Substitutions in an antibody Fv against a DUF3846 protein

The target was a DUF3846 domain-containing protein from Actinomadura.

Target sequence, whose residues carry no prefix: MMDRKALVLTHTGQLSQLQLPDQGPGDVVGRAIREAIECAYFEVVRLTDAWDMWLDEEGLFSKPLNLYATALGYQYGRIYHPLRGAVLFATADAHGDTLGLTPDQAAALRAQLTGLEIFPPVSVAS

Starting Fv, with heavy (H:) and light (L:) chains each numbered sequentially: VH: EVQLVQSGAEVKKPGESLKISCKGSGYRLTSRGPHWVRQAPGQRLEWMGSIDTFDGEPAYNQKFKDRFVFSLDTSVSTAYLQISSLKAEDTAVYYCARSEFLRLAYWGQGTTVTVSS VL: DIQMTQSPSSVSASVGDRVTITCSASQGIKKAVNWYQQKPGKAPKLLIYHANYLQSGVPSRFSGSGSGTDFTLTISSLQPEDFATYYCQYLRRSDGTFGGGTKLEIK

Every structure and outcome here was computed, and none was confirmed by experiment.

Trial 1, H to F at position L:50 in CDR-L2, was predicted to be neutral. Both rings rested against L60 and F61 in a target helix, so histidine's polar nitrogens seemed dispensable there. The starting design remained the running best.

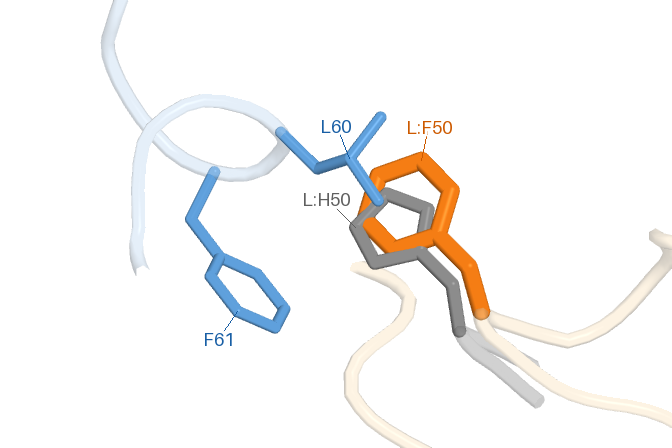
H to F at L:50 beside L60 and F61, with the old side chain gray, the new one orange and target residues blue. The close-ups each come from a single predicted structure, whose polar contacts are dashed; a bond that most other predictions lack is treated as absent in the text.

Trial 2 combined F to N at H:54, L to K at H:102 and L to F at L:91, and ranked worse. H:N54 kept the contact with F42 but lost W54. H:K102 lay against E57, E58 and F61, as the leucine had, while L:F91 only grazed F61. Lost aromatic packing may have mattered, but no single substitution could be blamed.

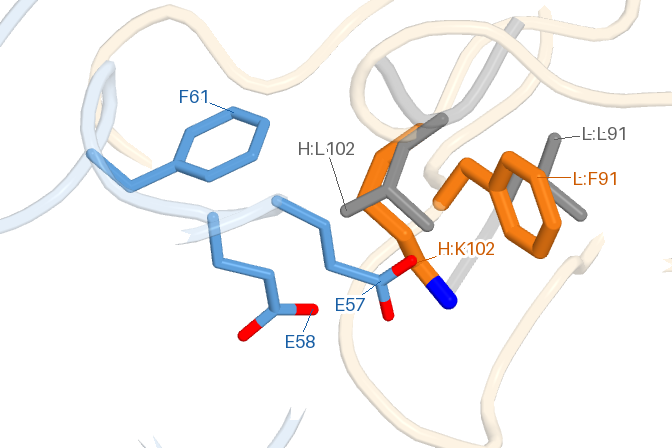
L to K at H:102 and L to F at L:91, with E57, E58 and F61.

Trial 3, L to R at position H:102 in CDR-H3, was predicted to be strongly deleterious. The leucine had nestled against E57, E58 and F61, whereas the variant could not be placed reliably. Nearby glutamates might seem to invite arginine, but this spot probably suited a compact, nonpolar side chain.

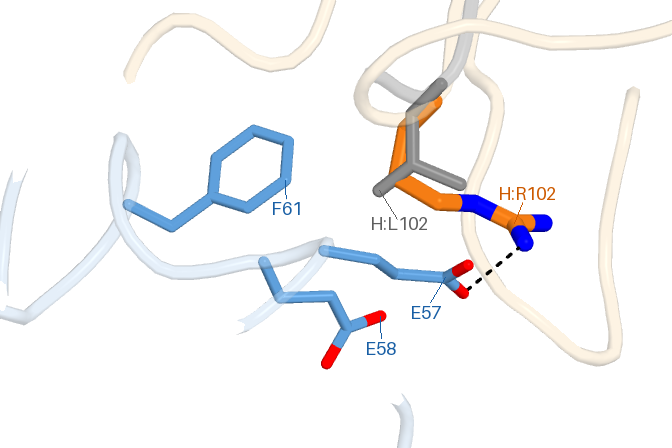
L to R at H:102, with E57, E58 and F61.

In trial 4, R to K at position L:92 in CDR-L3 left the ranking essentially unchanged. Lysine retained the packing on F61 but lost the salt bridge to E58, suggesting that this ion pair contributed little.

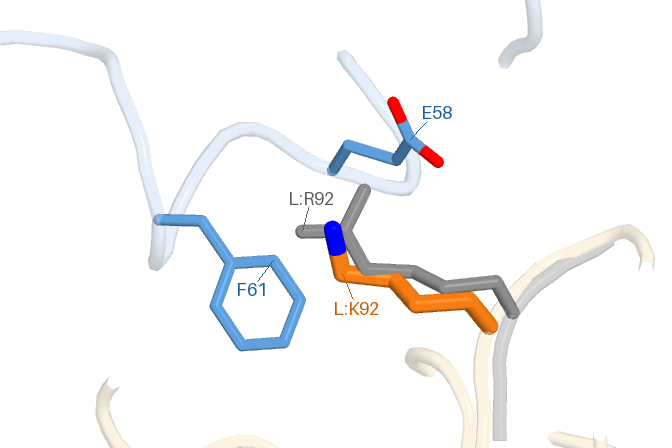
R to K at L:92, with E58 and F61.

Trial 5 brought R to Y at H:32, L to Y at H:102 and Y to I at L:53, and ranked far worse. Originally, H:R32 had skimmed E43 and E57, and L:Y53 had leaned on H81 and P82. The new pose was too uncertain to interpret, although the result again fitted a preference for H:L102.

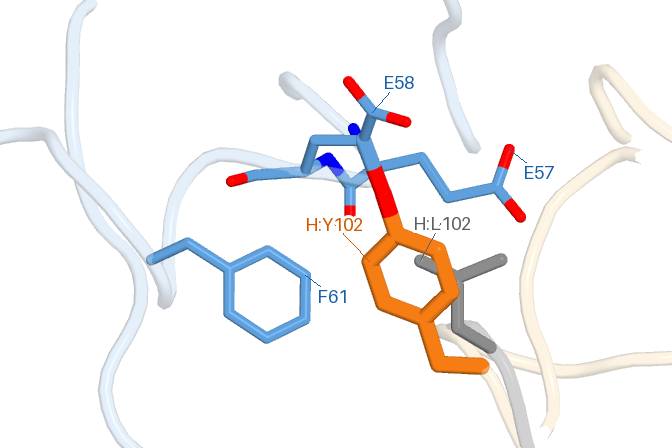
L to Y at H:102, with E57, E58 and F61.

Trial 6, R to K at position H:32 in CDR-H1, was predicted to be neutral. Lysine turned a marginal contact into a salt bridge with E57, while H:R28 came near the similarly charged R46. These effects may have cancelled, or both may have been weak.

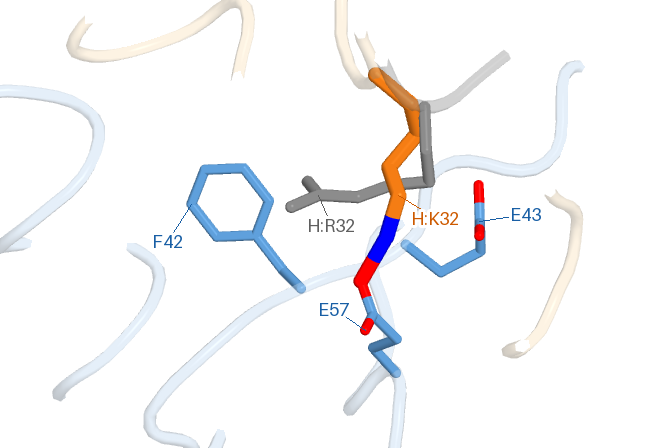
R to K at H:32, with F42, E43 and E57.

In trial 7, F to Y at position H:101 in CDR-H3 was predicted to destabilize the complex. Phenylalanine had packed among E43, V45, L55 and H81, with its backbone hydrogen-bonded to E43. Tyrosine kept that bond and reached L60 and L83, but left V45. Its hydroxyl was probably a poor match for this largely nonpolar pocket.

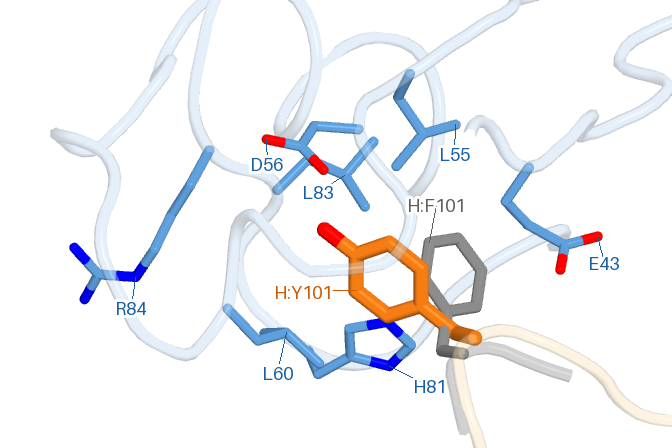
F to Y at H:101, with E43, L55, L60, H81 and L83.

Trial 8 made Y to D at H:27, F to L at H:54 and E to N at H:100, and ranked about level. H:D27 gave up the tyrosine's packing and hydrogen bond with R46, H:L54 held F42 but not W54, and H:N100 stayed at the fringe of E43. The lost contacts seemed expendable, unless one substitution offset another.

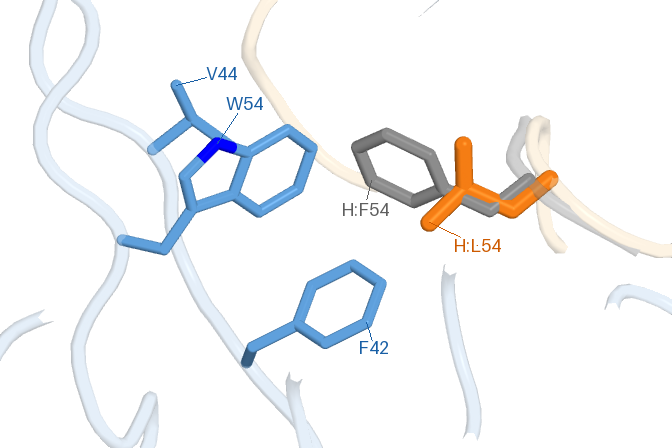
F to L at H:54, with F42, V44 and W54.

Trial 9, L to F at position H:104 in CDR-H3, was predicted to be beneficial and became the running best. Neither residue made steady contact with the target, but H:L29 now met V44, H:D55 met F42, and H:R28 approached R46. The larger ring may have acted indirectly by bracing the binding loops.

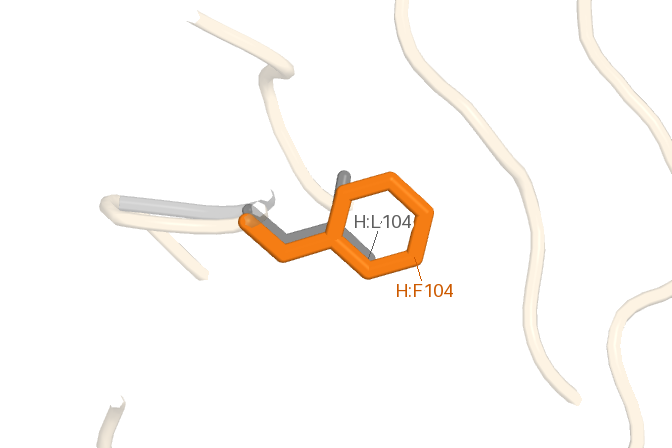
L to F at H:104, with no target residue close enough to draw.

Trial 10, F to S at position H:101, ranked far worse than the new running best. Serine preserved the backbone hydrogen bond to E43 and added another, but abandoned the packing on E43, V45, L55, H81 and L83. Neighboring heavy-chain contacts with F42 and V44 also disappeared. Hydrogen bonding apparently could not make up for an empty pocket.

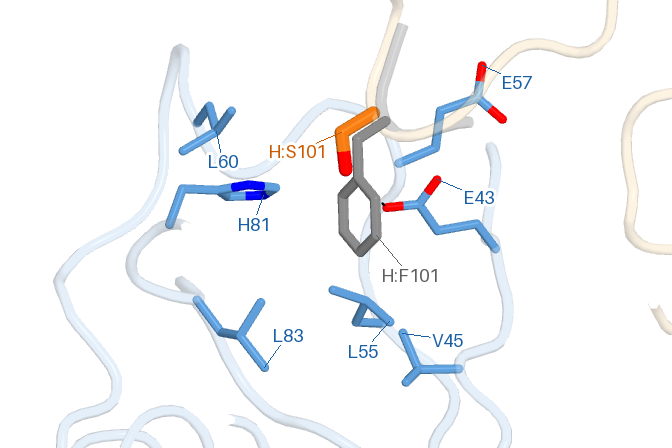
F to S at H:101, with E43, V45, L55, H81 and L83.

Trial 11 joined D to T at H:55, E to F at H:100 and F to S at H:101, and was predicted to be strongly deleterious. H:T55 traded Y41 and F42 for the target's D27. H:F100 settled on E43 and V45, and H:S101 hydrogen-bonded to E43 and H81. The vacated pocket was the likeliest cause, since serine alone had also fared very poorly.

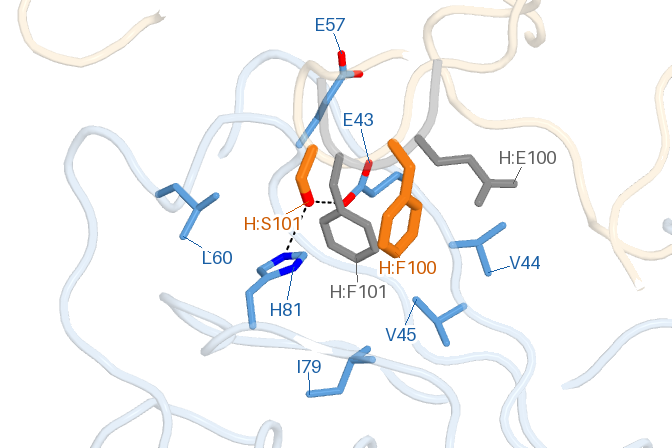
E to F at H:100 and F to S at H:101, with E43, V45, I79 and H81.

Trial 12 paired R to L at H:32 with E to F at H:100 and F to S at H:101, and ranked worse. H:L32 packed on E57, replacing a salt bridge to that residue and a hydrogen bond to the F42 backbone. H:F100 merely brushed E43 and V44. With the ring at H:101 gone again, the other substitutions were hard to judge.

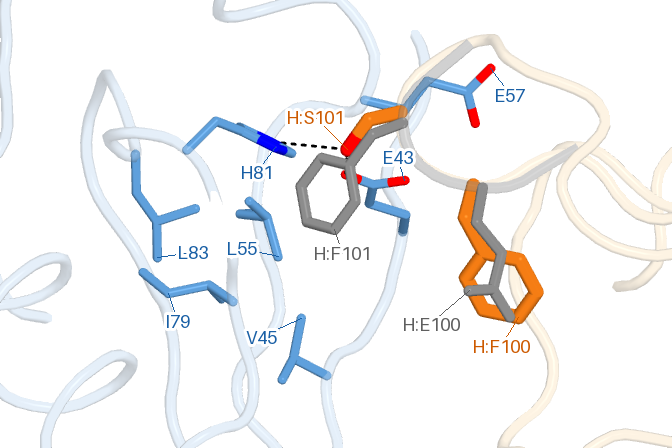
E to F at H:100 and F to S at H:101, with E43, V45, L55 and H81.

In trial 13, R to Y at H:28, E to Y at H:100 and R to K at L:92 were together predicted to destabilize the complex. H:Y28 removed the like-charge pairing with R46, but also a salt bridge to D52 and packing on A92. H:Y100 gained packing on E43, while L:K92 lost its link to E58. As that lysine had been neutral earlier, the heavy-chain substitutions were the likelier source.

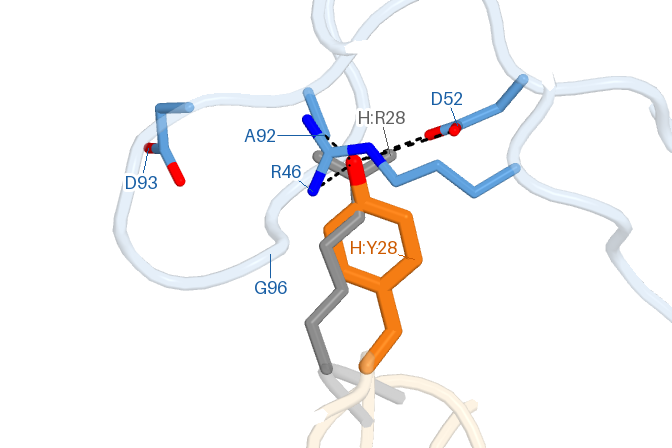
R to Y at H:28, with R46, D52 and A92.

Trial 14, S to T at position L:94 in CDR-L3, ranked worse. Neither side chain engaged the target steadily. The contacts of H:L29 with V44 and H:D55 with F42 vanished, but nothing at the interface showed why an added methyl group should do this.

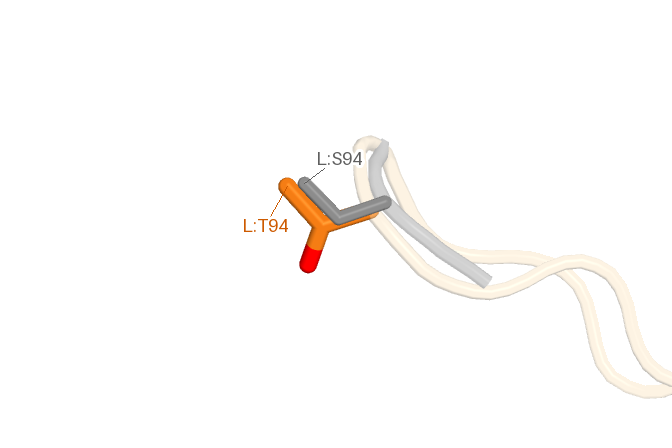
S to T at L:94, with no target residue close enough to draw.

Trial 15, L to F at position H:29 in CDR-H1, was predicted to be deleterious. Leucine had rested on V44, whereas phenylalanine found no stable partner, and H:D55 lost F42. The ring may have been too bulky to sit where leucine had.

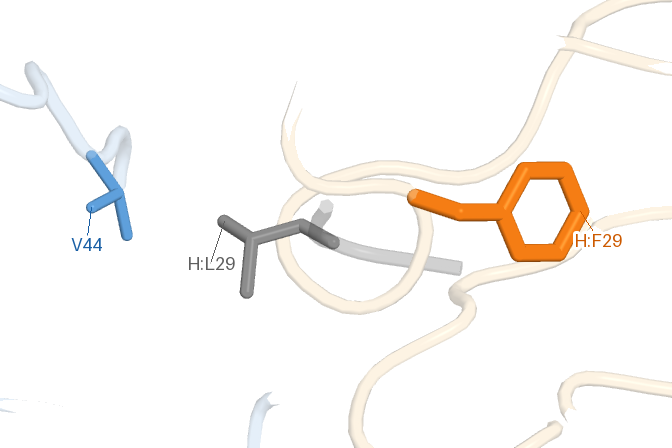
L to F at H:29, with V44.

Trial 16 combined G to W at H:26, E to F at H:100 and K to V at L:31, and was predicted to stabilize the complex. H:F100 packed on E43, V45 and I79, where glutamate had hardly reached E43. L:V31 exchanged a faint contact with F61 for packing on L60, and H:W26 stayed clear of the target. The pose shifted, with H:R103 replacing L:Y49 as a hydrogen-bond partner of H81. Swapping an acid beside E43 for a nonpolar ring plausibly helped, though the credit could not be divided. All three substitutions entered the running best.

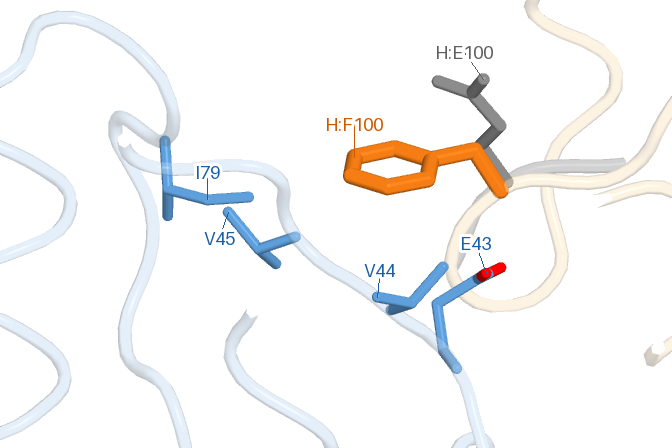
E to F at H:100, with E43, V45 and I79.

Trial 17, R to L at position H:32, ranked better and was carried forward. Arginine had formed salt bridges with E43 and E57, while leucine only grazed F42 and E57. However, H:S99 gained a hydrogen bond to E57, L:Y90 packed on F61 and L:R92 packed on E58, although L:V31 lost L60. The shorter side chain may have let its neighbors settle closer, something the long lysine had apparently not done.

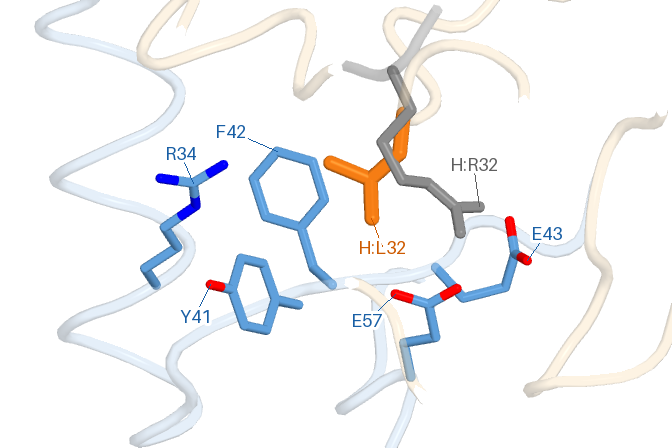
R to L at H:32, with F42, E43 and E57.

That design was the overall best and ranked far better than the start, with a confidently predicted interface. It carried H:W26, H:L32, H:F100, H:F104 and L:V31.

Final sequence: VH: EVQLVQSGAEVKKPGESLKISCKGSWYRLTSLGPHWVRQAPGQRLEWMGSIDTFDGEPAYNQKFKDRFVFSLDTSVSTAYLQISSLKAEDTAVYYCARSFFLRFAYWGQGTTVTVSS VL: DIQMTQSPSSVSASVGDRVTITCSASQGIKVAVNWYQQKPGKAPKLLIYHANYLQSGVPSRFSGSGSGTDFTLTISSLQPEDFATYYCQYLRRSDGTFGGGTKLEIK

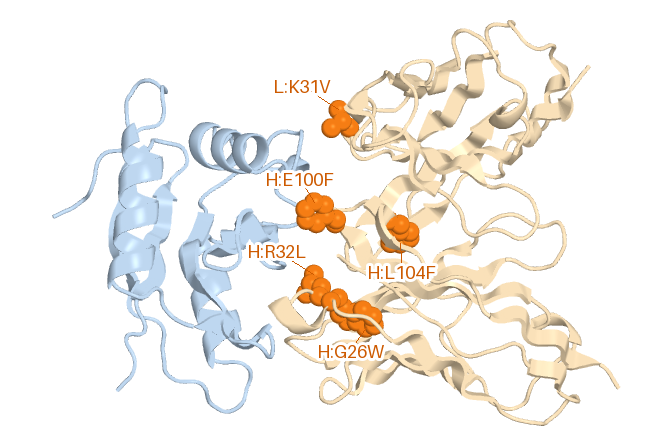
The final complex, with the target pale blue, the binder pale orange and substituted side chains as orange spheres.

For this target, the predictions favored a nonpolar core in CDR-H3. That meant phenylalanine at H:101, filling the pocket of V45, L55, H81 and L83 while its backbone bonded to E43, and leucine at H:102 against E57, E58 and F61. Phenylalanine was also favored at H:104, probably as indirect support, and at H:100 beside V45 and I79, though only tested there in combination. Around this core, light-chain rings covered L60, F61, H81 and P82, with either histidine or phenylalanine serving at L:50.

The predictions argued against serine or tyrosine at H:101, arginine and probably other long or bulky residues at H:102, phenylalanine at H:29 and threonine at L:94. They also gave little reason to chase the target's glutamates with extra positive charge: the salt bridge from L:92 was dispensable, and in the shifted pose H:32 did better as a leucine.